Mutations in a minibinder designed against a Bacillales DUF1657 domain-containing protein

The starting design is a helical minibinder of 84 residues that rests its first and fourth helices, along with residues in its loops, against a DUF1657 domain-containing protein from Bacillales.

Starting design: NRLIDDLKRRGKRAIEKIFAGNDDVQDIAKKAIDEITGAKDEKEAEAIARKAAEETKADEGTADAVLEVLLIYIKRLRKVIDDQ

Target: MLKNIDPEKFALAVISSVSTNGDSPETIAKEKLKLYVAAFEEAVNYNKTVIAENKGQALKEFYGSK

Structure prediction before any mutation:
């Protein structure tokens, strides 16, 4: 059974673990923001898959009560 | 009522499985199951479900799933009540 993850915690971990190159603090911040948004959306999409899969199993357990 | 108690227990178990890893959502949805079971009619039950989904502070997809699961519970609860 898969577990939902926290998209904010995941995205923060990703941007903290990946080096970002840039000519200025503004460029570095922009690249980190892009990565944060992408990682956050990946976690959200993962959770959609987890919910769909876990819902299928939960509804299977309800099937026998009909 | 044994049938209603059993339905409530199974609804809470389904919530625990669907939202595994998200304790805050599980707590919101389980509380909603209790409130829905005590609701006077379907309109009140649906209002409780929508409020619970709004209280979910996760992403919109998770909130939509909470609403869907609670609406399924309401339908099954109403069938049990109507069959008695």
């Amino acid at each position: 059974m898969l577990k939902n993850i926290d998209p904010e915690k995941f995205a923060l971990a990703v941007i903290s673990s990946v080096s970002t190159n840039g000519d200025s603090p503004e460029t570095i911040a922009k690249e980190k923001l892009k990565l944060y948004v992408a990682a956050f959306e990946e976690a959200v999409n993962y959770n959609k898959t987890v919910i769909a899969e876990n819902k299928g199993q939960a509804l299977k357990e309800f099937y026998g009560s009909k | 009522n044994r049938l209603i108690d059993d339905l409530k227990r199974r609804g809470k178990r389904a919530i625990e499985k669907i939202f595994a890893g998200n304790d805050d959502v599980q707590d919101i949805a389980k509380k909603a199951i209790d409130e829905i079971t005590g609701a006077k009619d379907e309109k009140e039950a649906e209002a409780i479900a929508r409020k619970a989904a709004e209280e979910t502070k996760a992403d919109e997809g998770t909130a939509d799933a909470v609403l869907e699961v609670l609406l399924i519970y309401i339908k099954r609860l109403r069938k049990v009540i109507d069959d008695q």

In the binder's first helix, Arg10 and Ala14 lie against target Phe62, Lys17 pairs with target Glu61, and Ile18 and Phe19 cover target Ile51, Lys55 and Ala58. The loop that follows meets the target's N-terminal residues, while the fourth helix also reaches target Ile51, Lys55 and Phe62.

All structures and binding changes described here come from a computational assessment of each variant's predicted interface, not from measurement. Each variant is made from, and compared with, the best design so far, called the template. Mutations always refer to the binder.

The first variant, p.Glu68Arg, reverses the charge of a fourth-helix glutamate that lies against target Lys55 and forms a salt bridge with it. It underperforms the template in silico. Arg68 places a positive charge near the lysine, so the likely cause is that an attraction has become a repulsion.

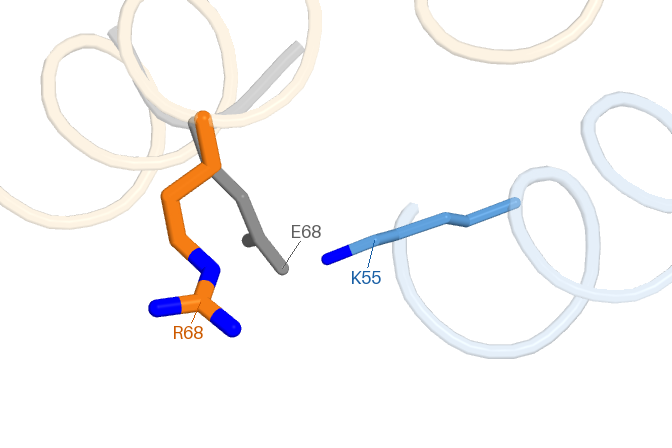
Mutation p.Glu68Arg beside target Lys55, with the old side chain in gray, the new one in orange and the target in blue. The close-ups each come from a single predicted structure, whose polar contacts are dashed; the discussion ignores those that don't recur across predictions.

In p.Phe19Asn + p.Ala20Leu, the residues replaced are a phenylalanine that contacts target Ile51 and a loop alanine that touches target Met1 and Lys3 and hydrogen-bonds through its backbone to target Asn4. The pair is predicted to diminish binding. The variant cannot be placed reliably on the target, so its contacts are unknown and neither mutation can be singled out.

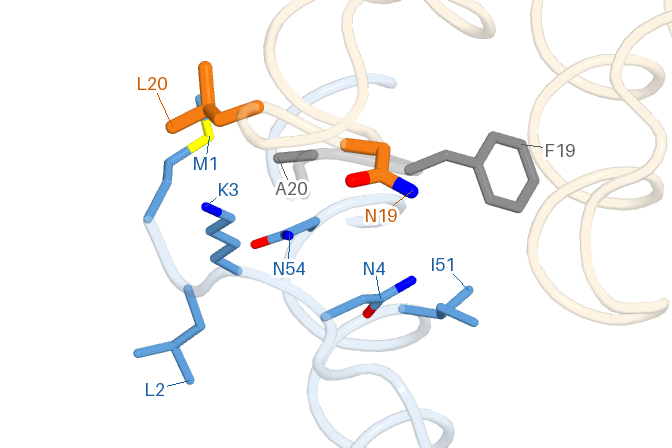
The sites of p.Phe19Asn + p.Ala20Leu, with target Met1 to Asn4, Ile51 and Asn54.

The mutation p.Lys17Glu alters a first-helix lysine that touches target Met1, makes a backbone hydrogen bond to target Asn54 and forms a salt bridge with target Glu61. Predicted binding is essentially unchanged, and the template keeps its lysine. Glu17 preserves the Met1 and Asn54 contacts despite sitting near a like charge, which suggests that the salt bridge contributes little.

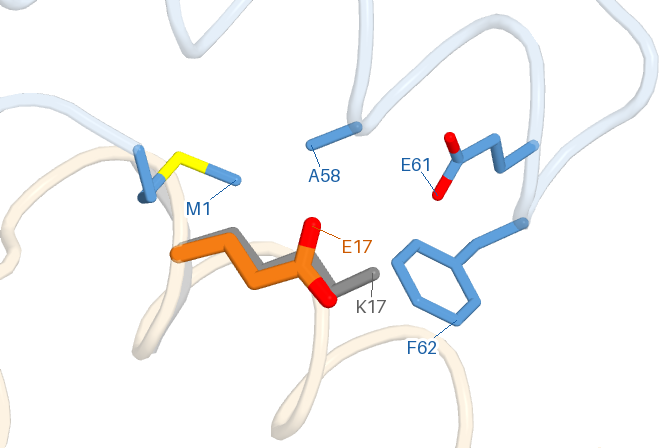
Mutation p.Lys17Glu among target Met1, Ala58, Glu61 and Phe62.

With p.Phe19Ser, the aromatic ring resting on target Ile51 gives way to a small polar group. This is expected to hurt binding. Ser19 has no stable contact, and the first helix rearranges its packing: binder Arg10, Lys17 and Ile18 lose contacts with target Phe62, Met1 and Ala58, respectively, while new ones form at target Glu61 and Ala58. The ring probably helps to seat this end of the helix.

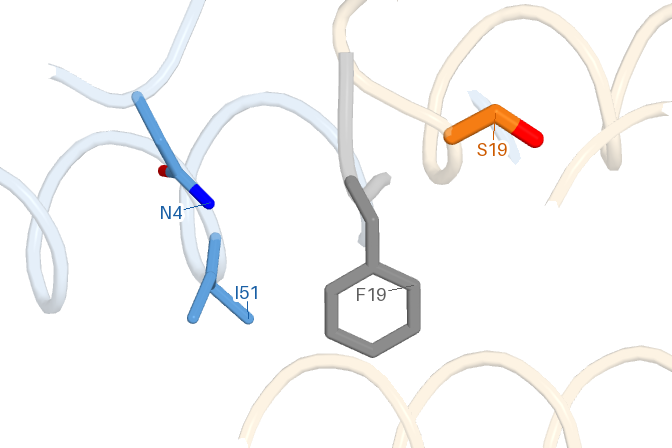
Mutation p.Phe19Ser near target Asn4 and Ile51.

On the fourth helix, p.Arg76Trp replaces an arginine that leans on target Phe62. The variant performs on a par with the template in silico and is not retained. Trp76 reaches both Phe62 and Tyr63 of the target, but the added aromatic contact brings no evident benefit.

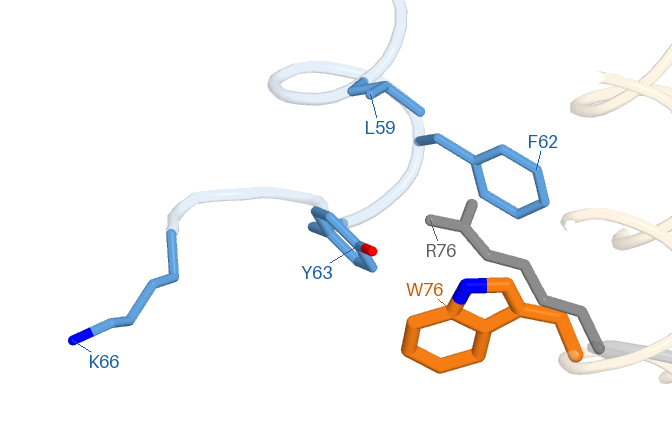
Mutation p.Arg76Trp with target Leu59, Phe62, Tyr63 and Lys66.

The variant p.Ala20Val + p.Glu68Asp enlarges the alanine beside target Met1, Lys3 and Asn4 and shortens the acidic partner of target Lys55. It is expected neither to help nor to hurt, leaving the template as it is. Val20 loses the Met1 contact but keeps the others, and Asp68 retains the salt bridge without the packing. Barring offsetting effects, charge seems to matter more than length at position 68.

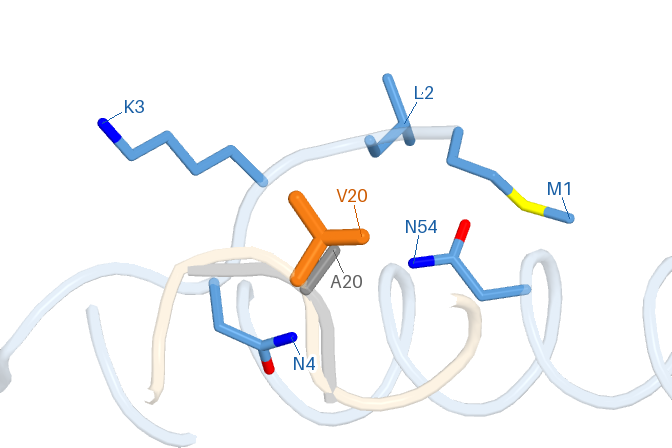
Mutation p.Ala20Val beside target Met1 to Asn4 and Asn54.

In p.Ala20Asn, the same alanine, which touches target Met1 and Lys3 and bonds to target Asn4, becomes a polar amide. The change is predicted to boost binding, and this variant becomes the template. Asn20 keeps the backbone bonds to Asn4 and exchanges the alanine's packing for a hydrogen bond to the backbone of target Leu2. A compact polar side chain plausibly suits this loop of the target, where backbone groups are available as partners.

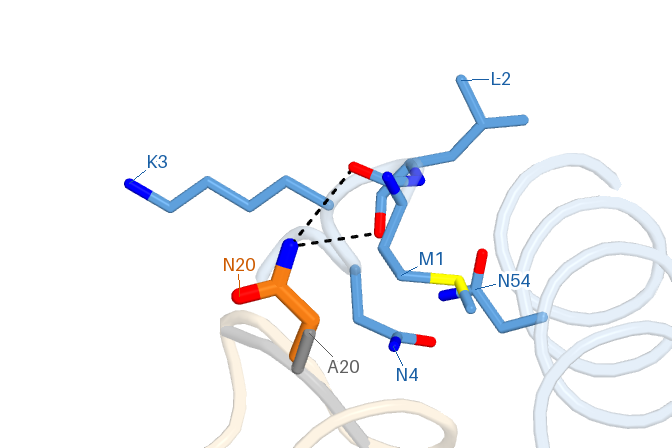
Mutation p.Ala20Asn with target Met1, Leu2, Lys3, Asn4 and Asn54.

The variant p.Ile18Thr + p.Thr62Leu alters both contacting helices. Binder Ile18 lies against target Lys55 and Ala58 and makes a backbone hydrogen bond to target Asn4, while binder Thr62 rests on target Ile51. The combination outperforms the template in silico, and both mutations are carried forward. Thr18 keeps only the Lys55 contact and Leu62 merely grazes Ile51, so the local contacts do not explain the gain. A small shift in seating may contribute, since binder Lys17, Asn20 and Val69 now pack against target Glu61, Met1 and Lys55, respectively, although binder Asp59 leaves target Val44.

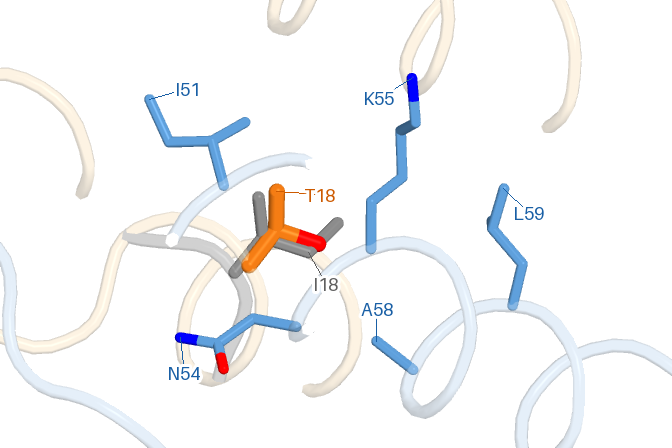
Mutation p.Ile18Thr facing target Ile51, Asn54, Lys55, Ala58 and Leu59.

Next, p.Leu62Thr + p.Arg76Glu returns the leucine grazing target Ile51 to threonine and reverses the charge of the arginine that now lies against target Phe62 and Tyr63. Together they are expected to help binding, and the variant takes over as the template. Thr62 packs against Ile51 again, binder Asp59 regains target Val44, and Glu76 still contacts both aromatic rings. The gain could reflect the restored packing, the altered charge or both.

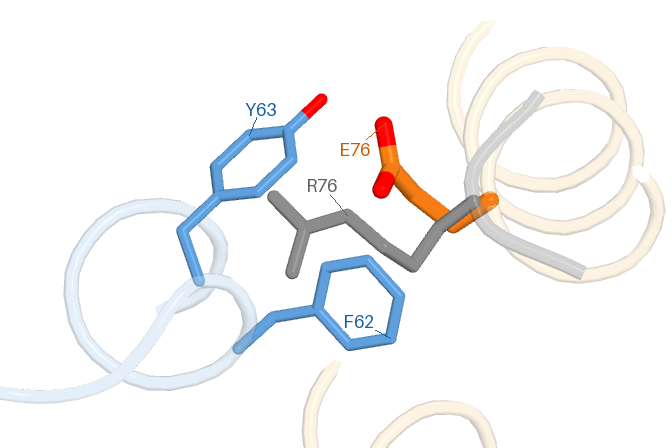
Mutation p.Arg76Glu next to target Phe62 and Tyr63.

The mutation p.Gly21Trp puts a bulky ring on a loop glycine that only brushes target Lys3 and Asn4. It is predicted to diminish binding sharply. Trp21 contacts target Asn4 and Ile51, but binder Phe19 loses Ile51, binder Asn20 loses its packing against target Met1, and binder Lys17 loses its bond to target Asn54. The tryptophan appears to displace its neighbors, and the loop may also need the backbone freedom of glycine.

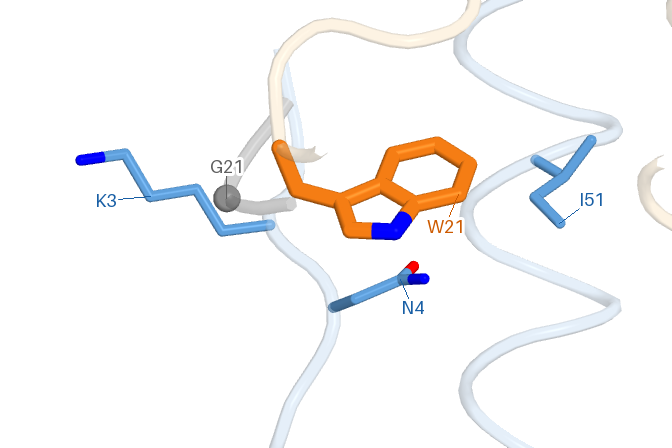
Mutation p.Gly21Trp with target Lys3, Asn4 and Ile51.

In p.Arg10Ile + p.Gly11Val, both first-helix sites face target Phe62: Arg10 packs against it and hydrogen-bonds to its backbone, and Gly11 touches it lightly. This variant underperforms in silico by a wide margin. No dependable binding geometry emerges, so any explanation is tentative. Isoleucine cannot make the arginine's hydrogen bond, and adjacent beta-branched residues may crowd or destabilize the helix.

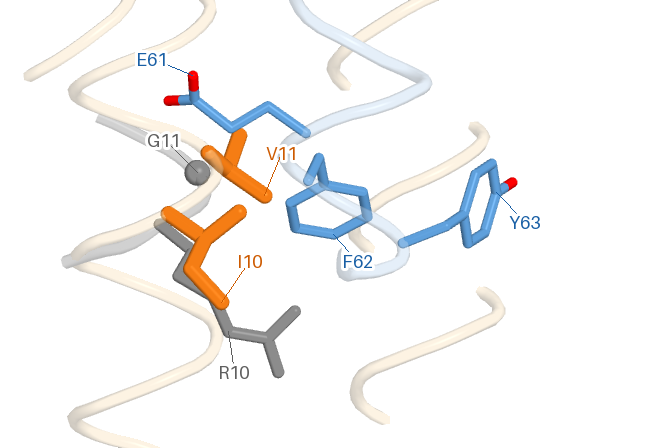
Variant p.Arg10Ile + p.Gly11Val overlaid on the template's pose, with target Glu61, Phe62 and Tyr63.

The variant p.Asp59Asn + p.Ile72Ala neutralizes a loop aspartate touching target Val44 and trims a fourth-helix isoleucine lying against target Leu59 and Phe62. Predicted binding stays about level, and neither mutation is kept. Asn59 has no persistent contact, Ala72 only skims the target, and binder Thr62 loses target Ile51. Either these contacts are dispensable, or new ones made by binder Lys17 and Asn20 compensate.

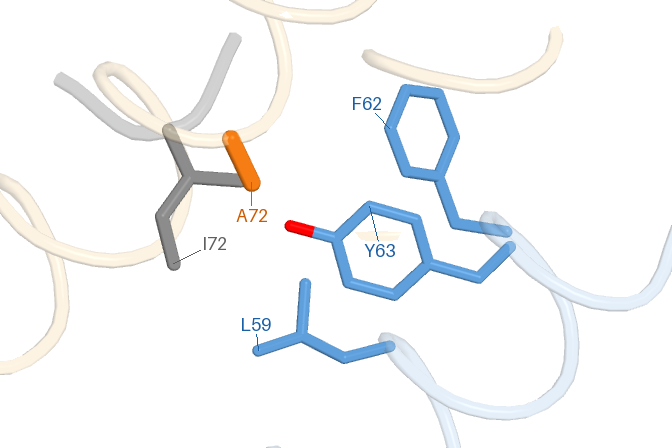
Mutation p.Ile72Ala opposite target Leu59, Phe62 and Tyr63.

With p.Arg13Glu, a first-helix arginine that forms a salt bridge with target Glu61 becomes acidic. The variant roughly matches the template in silico and does not replace it. Glu13 makes no lasting contact with the target. As at binder position 17, an individual charge pair with Glu61 seems to count for little, perhaps because the other basic residue remains.

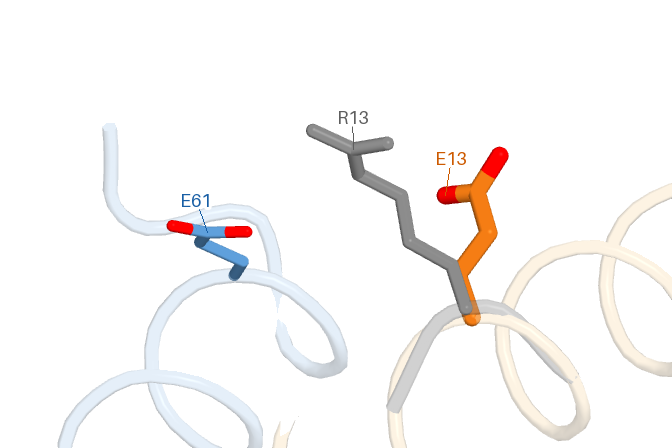
Mutation p.Arg13Glu and target Glu61.

The mutation p.Ala65Leu enlarges a fourth-helix alanine in marginal contact with target Ile51. It is expected to hurt binding severely. Leu65 packs against Ile51 and no other contact is lost, so the contacts leave the result unexplained. One possibility is that the space is too tight to take a leucine without strain.

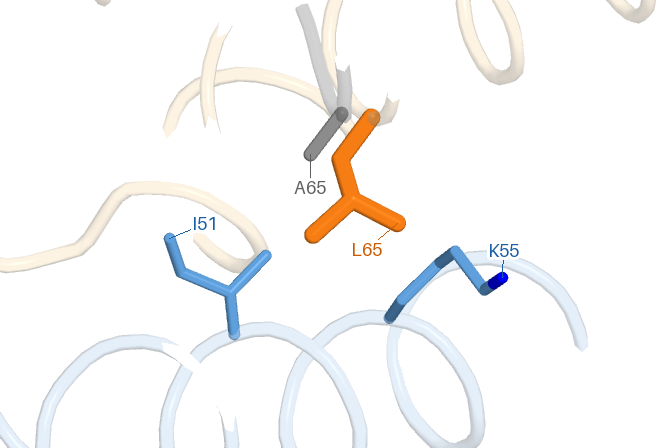
Mutation p.Ala65Leu near target Ile51 and Lys55.

In p.Asp59Ser + p.Glu68Arg, the binder gives up the aspartate touching target Val44 and the glutamate paired with target Lys55. The model predicts diminished binding. Ser59 scarcely reaches Val44, and Arg68 again brings a like charge close to Lys55. Repulsion is the probable cause, since p.Glu68Arg alone also underperforms in the starting design, though the serine may contribute.

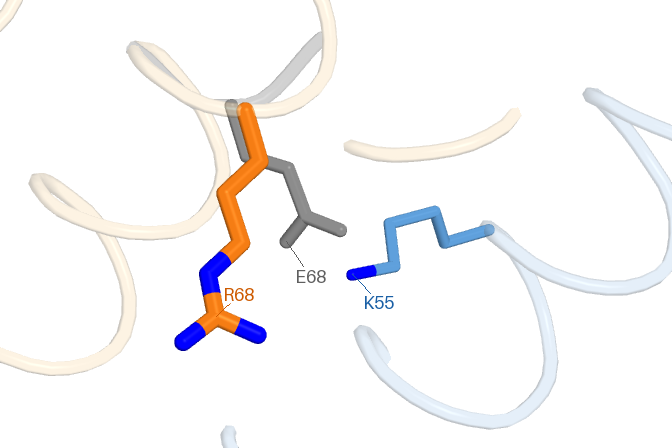
Mutation p.Glu68Arg of the paired variant, beside target Lys55.

The variant p.Arg13Lys + p.Asn20Asp changes the arginine paired with target Glu61 and the asparagine that touches target Met1 and hydrogen-bonds to target Leu2 and Asn4. No appreciable change in binding is predicted, so the template stands. Lys13 makes no stable contact, while Asp20 keeps the backbone bonds to Asn4 and trades Met1 and Leu2 for target Lys3. The Leu2 bond thus appears replaceable, at least with another compact polar residue and with binder Lys17 gaining packing against target Ala58 and Glu61.

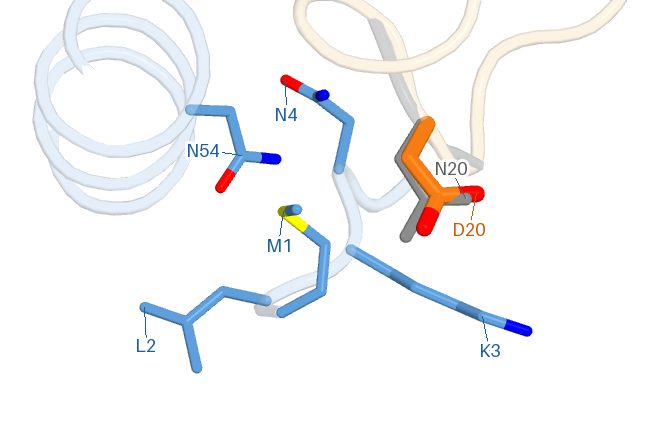
Mutation p.Asn20Asp alongside target Met1 to Asn4 and Asn54.

The best design overall is the template produced by p.Leu62Thr + p.Arg76Glu. It differs from the starting design by p.Ile18Thr + p.Ala20Asn + p.Arg76Glu and far outperforms it in silico, with a confidently predicted interface.

Final design: NRLIDDLKRRGKRAIEKTFNGNDDVQDIAKKAIDEITGAKDEKEAEAIARKAAEETKADEGTADAVLEVLLIYIKELRKVIDDQ

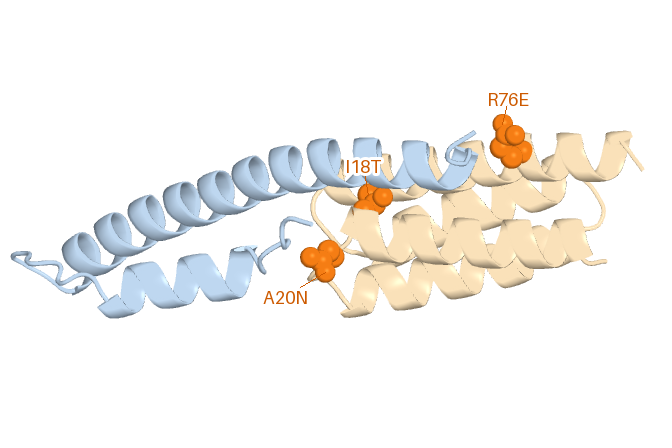
The final complex, with the target in pale blue, the binder in pale orange and the side chains that differ from the start as orange spheres.

The predictions favor a binder that covers the target's helical surface from Ile51 to Tyr63 while holding its N-terminal loop. The clearest preferences are for a large hydrophobic residue such as Phe19 against target Ile51, an acidic residue at position 68 opposite target Lys55, and a compact polar residue such as Asn20, whose backbone bonds to target Asn4. Binder Thr18 against target Lys55, and Thr62 and Glu76 against target Ile51 and the Phe62 and Tyr63 rings, belong to the favored combination, although their separate contributions are unresolved. Binder Leu7, Arg10, Ile72 and Tyr73 complete the packing around target Phe62.

The predictions disfavor arginine at binder position 68, a small polar residue at 19, bulky replacements for Gly21 or Ala65, and the joint exchange of Arg10 and Gly11 for branched hydrophobic residues. They are largely indifferent to losing either salt bridge to target Glu61 or to adding an aromatic ring at binder position 76, so a new contact is not in itself a sign of better predicted binding.